User: The target is Cu-Zn superoxide dismutase.

Target sequence: MESGKSTVKAVAVISSADNNVRGSLHFLQHPNGVTHVKGTIFGLKPGLHGFHIHALGDTTNGCNSTGPHFNPLKKDHGAPSDTERHAGDLGNIVAGSDGVAAVSISDRQIPLSGQHSILGRAVVVHADPDDLGKGGHELSKTTGNAGGRIGCGIIGLQSSV

Starting binder: GEREKKLEAEFFKFIRYAFAAGSPEEFVQTQEFRALVKLRKDLMKPKAFARMMRRFMRYYEAERAERARQAQ

Predicted structure:
């Protein structure tokens, strides 16, 4: 086993304008290039919610100021498993009947270092399901027709203390 | 009832998107799929859930068989 890079950790505190959607997410970039995203988000309507990295960690207008999906390679929206996807296209999280989503995602397009680092950007939870670019809607290839931004957080370096 | 029919229709609508986006075999191993199934189990009457899962298994196996034919 060989690693040429140190482990990088990040965190995002999820909040919403009405204080209903809340939680925290932890990001860990493994030396093999995979970033693991784990955490818990509360206050969600049961079901699927689009889950994306947006380009800007700008919450001056709540989640509306976070810009489009993070898309440095200028591709269409897709599923995490697609080669044609935004780097920020992390699919859906699932809220259970209790309104809680346990997030556990591994992805290679959301690094915490280098040119395409997601540090300083935002993670956003959407009101509706992401159709993975397959829904046939005018928005399927841009946002996944996932609806409004109901919770978000800036992705920052994690405290060691 | 109508509630169970809606829940089932929404389930299969998303499954079709997910299978079109990638590998059915990989998708059914994801936390997203497991959580979606658990949500349906929690919200549906047991008999309706069981019927939906039998239909899912038939659909899943048909998709695998079709992809195997296309790979020949």

Every structure and every effect on binding here comes from computational prediction, not from measurement.

What does p.Ala35Trp do to the binder?

Model: It is strongly disfavored by the calculation. Ala35, in the binder's third helix, rests against the target's Val94, and with tryptophan there the binder can no longer be placed reliably. Probably a gap that suits a methyl group has no room for an indole ring. The starting design remains the running best.

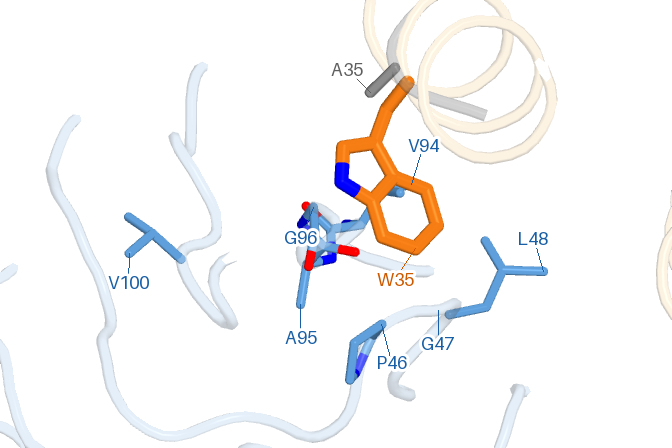
The p.Ala35Trp variant is overlaid on the earlier pose, with the old side chain gray, the new one orange, and target residues including Leu48, Val94 and Gly96 blue. These views use one predicted model apiece and draw its polar contacts as dashes; the text goes by what most predictions agree on, which may be fewer bonds.

User: What about p.Leu39Pro, one turn along that helix?

Model: This is a far poorer predicted binder than the start, and it is dropped. Leu39 lies against the target's loop residues Pro46, Gly96 and Ser97, whereas the variant gives no dependable complex. Proline has a shorter reach and lacks the backbone NH that a helix needs, so it may both remove packing and distort the helix.

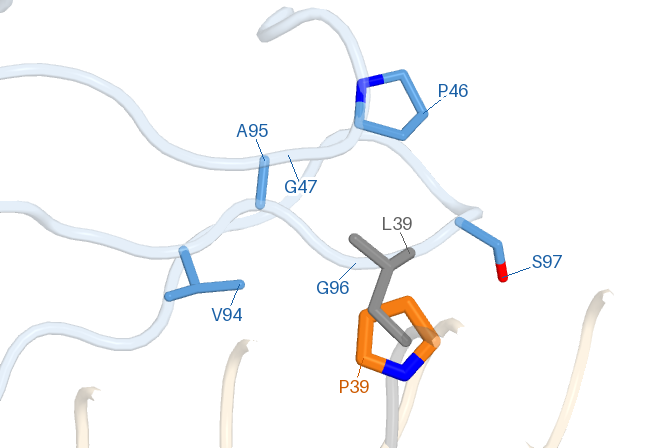
The p.Leu39Pro variant is laid onto the earlier pose near target Pro46, Gly96 and Ser97.

User: How does p.Phe14Tyr fare?

Model: The calculation favors it. Phe14, in the binder's first helix, contacts the target's Leu48 and Leu132. Tyrosine keeps both and also meets target Asn92, forming a hydrogen bond, while binder Glu32 loses its packing against that asparagine. The gain plausibly comes from adding a polar tip to a ring that already suits the leucines. This variant becomes the running best.

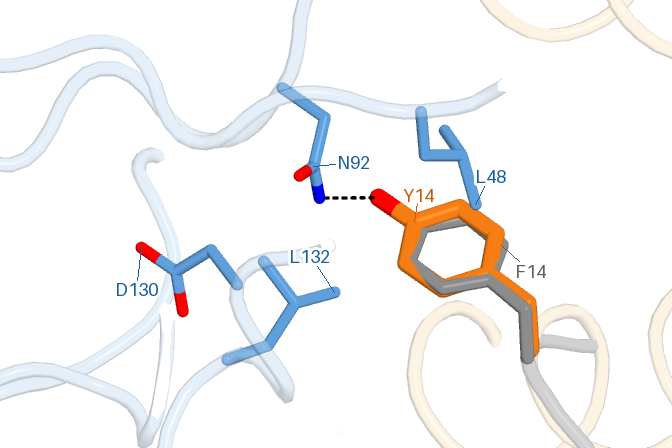
The p.Phe14Tyr mutation is shown with target Leu48, Asn92, Asp130 and Leu132.

User: And p.Tyr17Thr, on the same helix?

Model: Predicted binding is much poorer, so Tyr17 stays. Its ring lies along a target loop at Asp131, Lys134 and Gly135, and with threonine the binder's position becomes uncertain. A short, branched side chain presumably cannot cover that stretch, and it is also less suited to a helix.

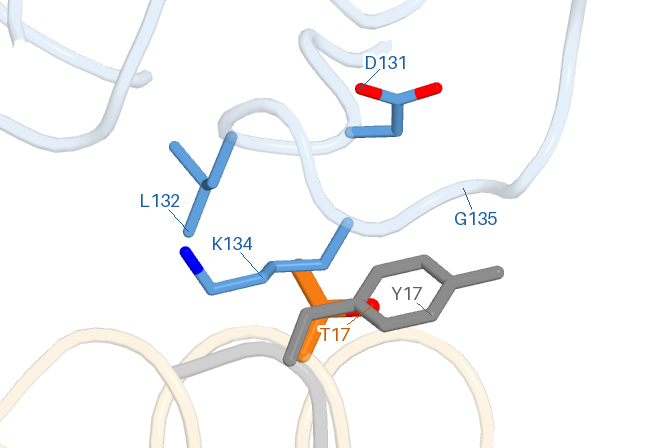
The p.Tyr17Thr mutation appears beside target Asp131, Leu132, Lys134 and Gly135.

User: What happens with p.Glu32Met?

Model: It is a poorer predicted binder than the running best and is not kept. Glu32, in the third helix, only grazes the target's Leu48, Asn92 and Val94. Methionine settles against target Asn92, Ile93 and Val94, but the hydrogen bonds from binder Tyr14 to Asn92 and from binder Gln31 to the backbone of target Ala102 disappear. The added packing apparently does not make up for them.

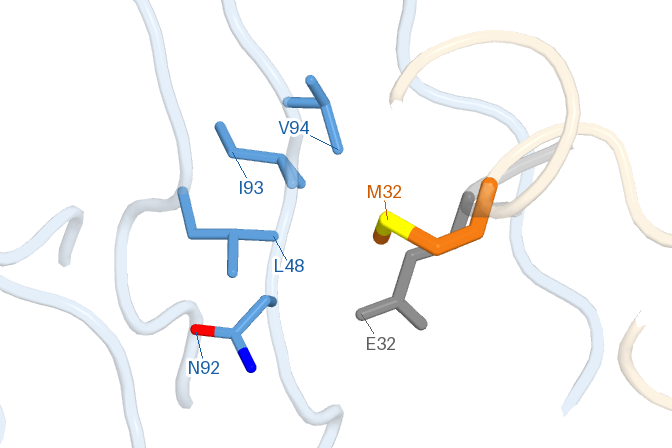
The p.Glu32Met mutation is drawn with target Leu48, Asn92, Ile93 and Val94.

User: What about p.Glu32Asp instead?

Model: The calculation disfavors it heavily, and Glu32 is retained. Glutamate's glancing contacts give way to a complex with no trustworthy arrangement. Aspartate has the same charge, so charge alone is not enough. Its shorter reach or lower helix propensity may matter, though such light contacts do not explain so large a loss.

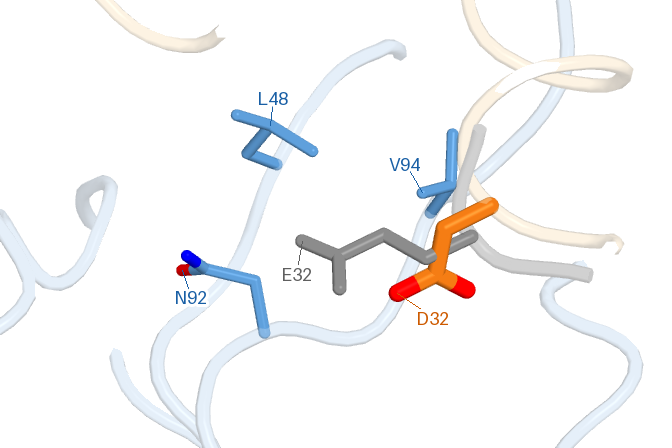
The p.Glu32Asp mutation is seen next to target Leu48, Asn92 and Val94.

User: What is the result of p.Gln29Glu?

Model: It gives a better predicted binder, and Glu29 joins Tyr14 in the running best. Neither glutamine nor glutamate at this position in the second helix makes a lasting contact with the target, so the contacts offer no explanation. An indirect effect of the added negative charge is possible.

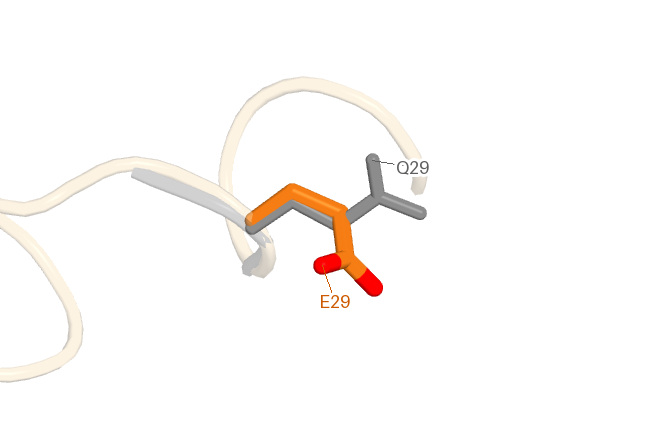
The p.Gln29Glu mutation is shown with no target residue close enough to draw.

User: How does p.Asp42Ser compare?

Model: This one is strongly disfavored, leaving the running best unchanged. Asp42, in the third helix, just brushes the target's Ser97, and serine does the same. The contacts do not account for the drop, which shows that a residue at the rim can matter more to the prediction than its packing suggests.

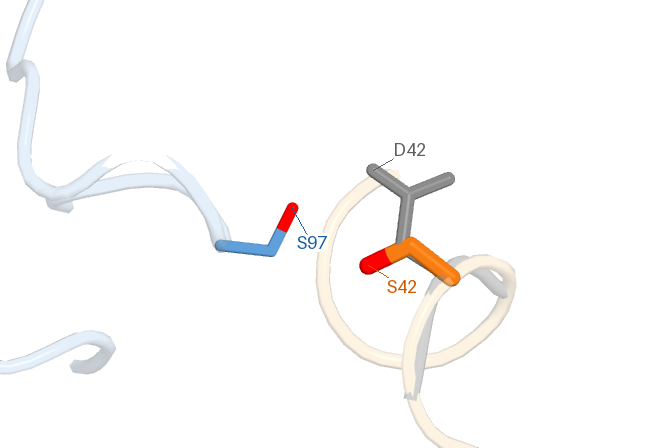
The p.Asp42Ser mutation is pictured with target Ser97.

User: What does the reversal p.Tyr14Phe do, now that Glu29 is present?

Model: It makes a poorer predicted binder, so Tyr14 is kept. Phenylalanine still touches the target's Leu48 and Leu132 but gives up both the packing and the hydrogen bond with Asn92. Since the two residues differ only by a hydroxyl, this supports the idea that its reach to Asn92 is what helps.

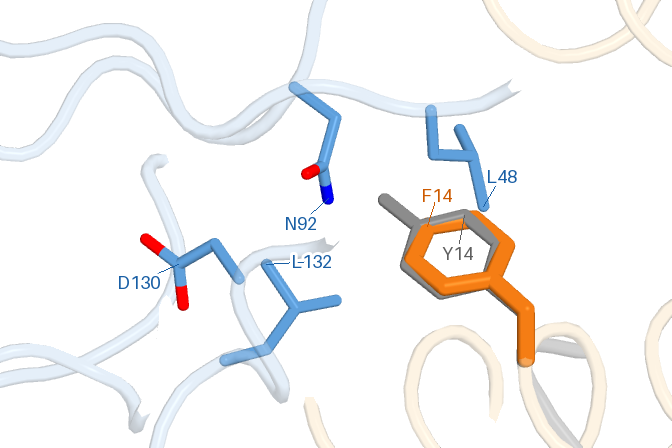
The p.Tyr14Phe mutation appears among target Leu48, Asn92, Asp130 and Leu132.

User: And p.Ala21Lys?

Model: The calculation disfavors it by a wide margin, and alanine stays. Ala21, in the first helix, hydrogen bonds through its backbone to the target's Ser81, while the lysine variant has no well-defined placement. A backbone bond requires a close approach, which a long, charged side chain may obstruct.

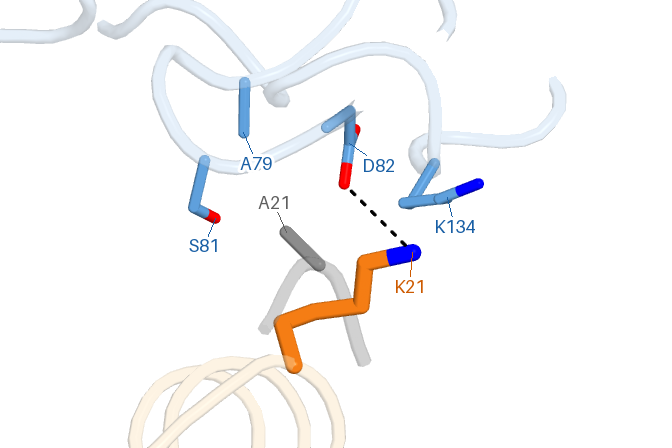
The p.Ala21Lys mutation is shown near target Ala79, Ser81, Asp82 and Lys134.

User: What comes of p.Tyr17Trp?

Model: It is favored by the calculation and is carried forward with Tyr14 and Glu29. Tryptophan contacts the same target residues as tyrosine: Asp131, Lys134 and Gly135. With no new partner, the likely explanation is that the broader ring covers this loop better. Glycine leaves backbone exposed and lysine has a nonpolar stem, both reasonable surfaces for a flat ring.

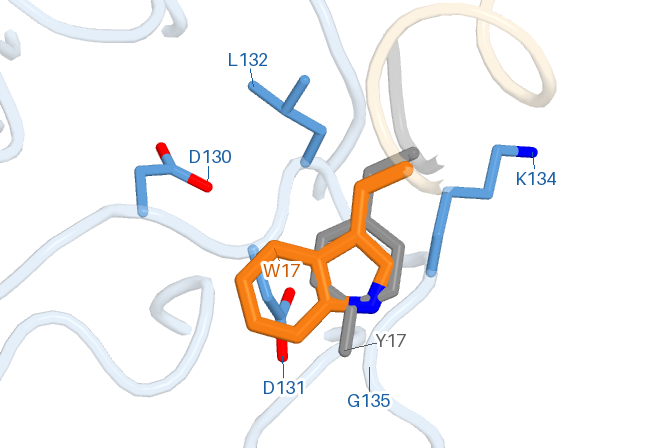
The p.Tyr17Trp mutation is drawn with target residues including Asp131, Lys134 and Gly135.

User: How about p.Glu4Asp?

Model: Predicted binding is about the same, and the mutation is not adopted. Position 4 lies early in the binder's first helix, where neither acidic side chain holds a contact with the target.

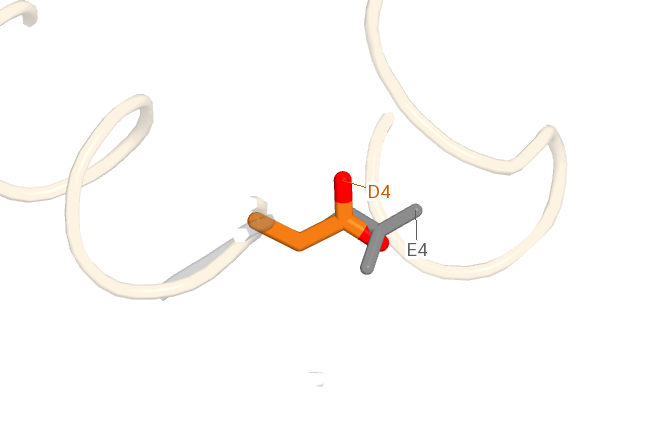
The p.Glu4Asp mutation is shown without target residues, as none lies close enough.

User: What does p.Gln70Ala do?

Model: The calculation is essentially indifferent, so Gln70 stays. It sits in the fourth helix, near the binder's C terminus, and neither it nor alanine engages the target. Trimming this side chain removes nothing from the interface.

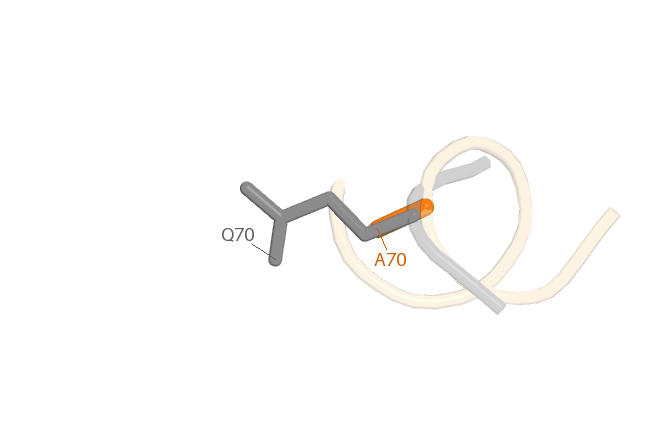
The p.Gln70Ala mutation is pictured with no target residue in drawing range.

User: And p.Lys47Arg?

Model: It comes out roughly level with the running best, which keeps Lys47. The exchange preserves a positive charge in the fourth helix, and neither residue consistently touches the target.

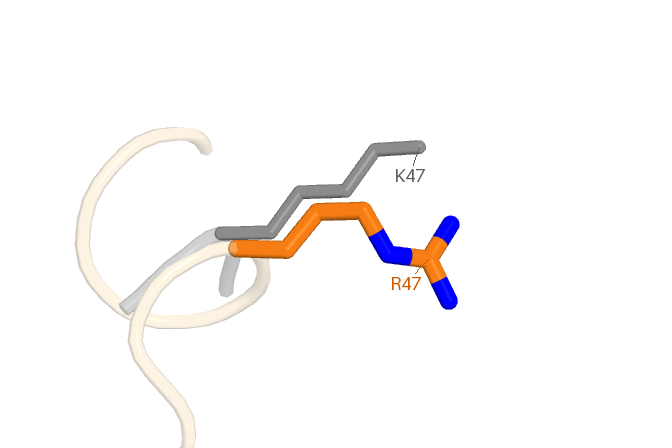
The p.Lys47Arg mutation is seen in close-up, with no target residue near enough to include.

User: How does p.Trp17Lys fare?

Model: It is a much poorer predicted binder and is set aside. Trp17 covers the target's Asp131, Lys134 and Gly135, but with lysine no reliable binding mode emerges. Although lysine could in principle pair with Asp131, it has no ring and may be repelled by Lys134. Together with the threonine result, this suggests that the loop prefers an aromatic face.

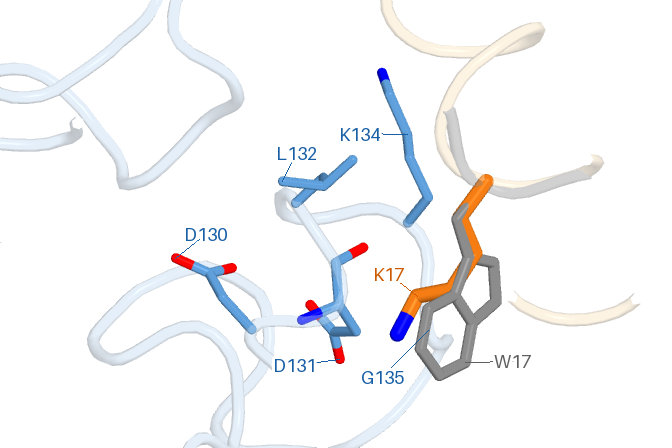
The p.Trp17Lys variant is superimposed on the earlier pose beside target Asp131, Lys134 and Gly135.

User: What about p.Glu32Lys?

Model: The calculation strongly disfavors it. Glutamate skims the target's Leu48, Asn92 and Val94, and reversing its charge leaves the docking unresolved. The contacts give no clear cause. Since methionine and aspartate also fall short, glutamate's combination of length and charge may be what counts, and it remains in place.

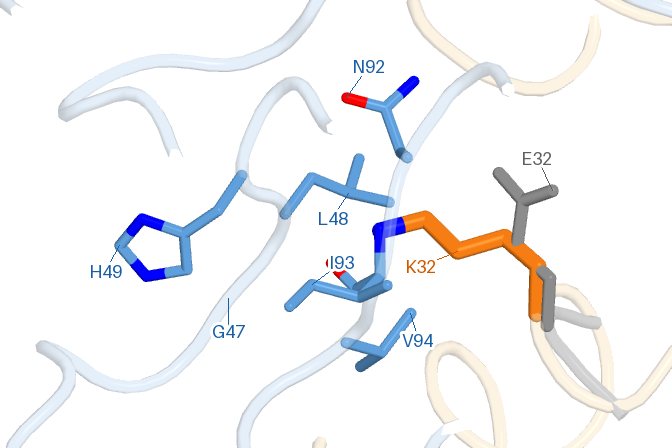
The p.Glu32Lys variant is laid over the earlier pose near target Leu48, His49, Asn92 and Val94.

User: What happens with p.Tyr14Arg?

Model: Predicted binding falls far below that of the running best, so Tyr14 stays. Tyrosine spans the target's Leu48 and Leu132 while bonding to Asn92, and the arginine variant cannot be positioned with confidence. Arginine can donate hydrogen bonds too, but its charged, flexible side chain is probably a poor match for the leucines.

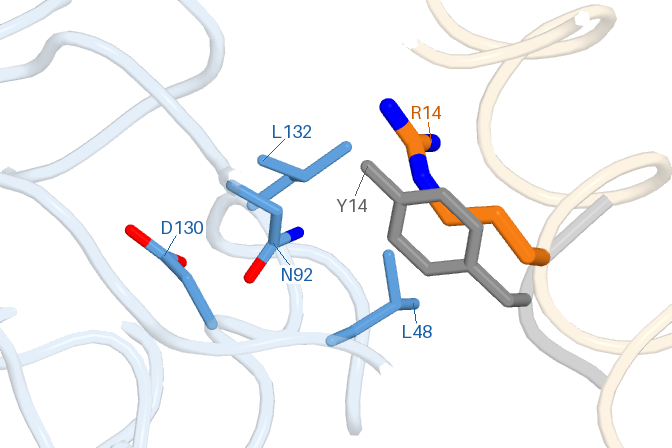
The p.Tyr14Arg mutation is displayed with target Leu48, Asn92, Asp130 and Leu132.

User: And p.Lys5Arg?

Model: It is neither favored nor disfavored to any real degree, and Lys5 is retained. Both side chains are positively charged, and neither forms a persistent target contact from this part of the first helix.

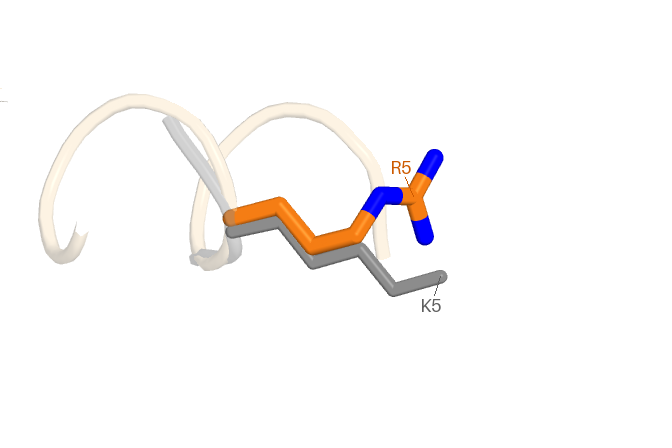
The p.Lys5Arg mutation is shown with no target residue near enough to appear.

User: Which design is best overall?

Model: The one carrying p.Phe14Tyr/p.Tyr17Trp/p.Gln29Glu. It is a far better predicted binder than the start, and its interface is modelled with confidence.

Final binder: GEREKKLEAEFFKYIRWAFAAGSPEEFVETQEFRALVKLRKDLMKPKAFARMMRRFMRYYEAERAERARQAQ

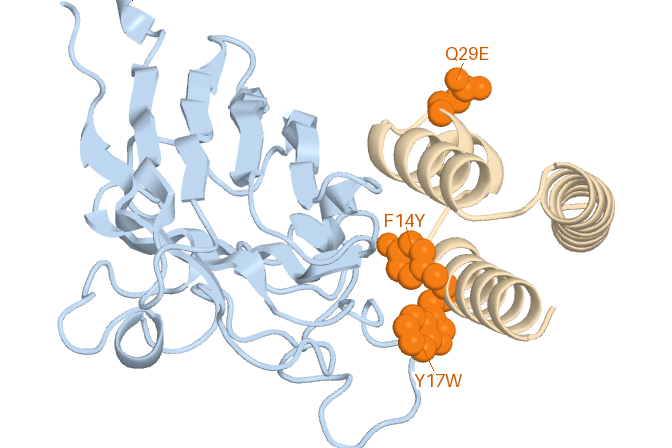
The whole final complex shows the target in pale blue and the binder in pale orange, with the side chains from p.Phe14Tyr/p.Tyr17Trp/p.Gln29Glu as orange spheres.

User: What does this target want from a binder?

Model: On the binder's first helix, the predictions favor aromatic side chains at positions 14 and 17. Tyr14 offers a ring to the target's Leu48 and Leu132 and a hydroxyl to Asn92. At position 17, tryptophan is preferred to tyrosine against the target's Asp131, Lys134 and Gly135. Small residues complete this side: binder Ala20 touches target Lys134, while binder Ala21 bonds through its backbone to target Ser81 and rests on Leu132.

On the third helix, the favored design sets a small Ala35 against target Val94, a hydrophobic Leu36 against target Leu48, and Leu39 against target Pro46, Gly96 and Ser97. Binder Gln31 adds a hydrogen bond to the backbone of target Ala102. Positions 20, 31 and 36 are not varied, so their preferences remain open. The calculation also prefers Glu29, Glu32 and Asp42 in the binder, despite their making little or no direct contact, and is indifferent to the mutations tried at positions 4, 5, 47 and 70.

The predictions argue against losing the ring at 14 or 17, putting a large side chain at 21 or 35, placing proline at 39, or gaining packing at 32 at the expense of existing hydrogen bonds.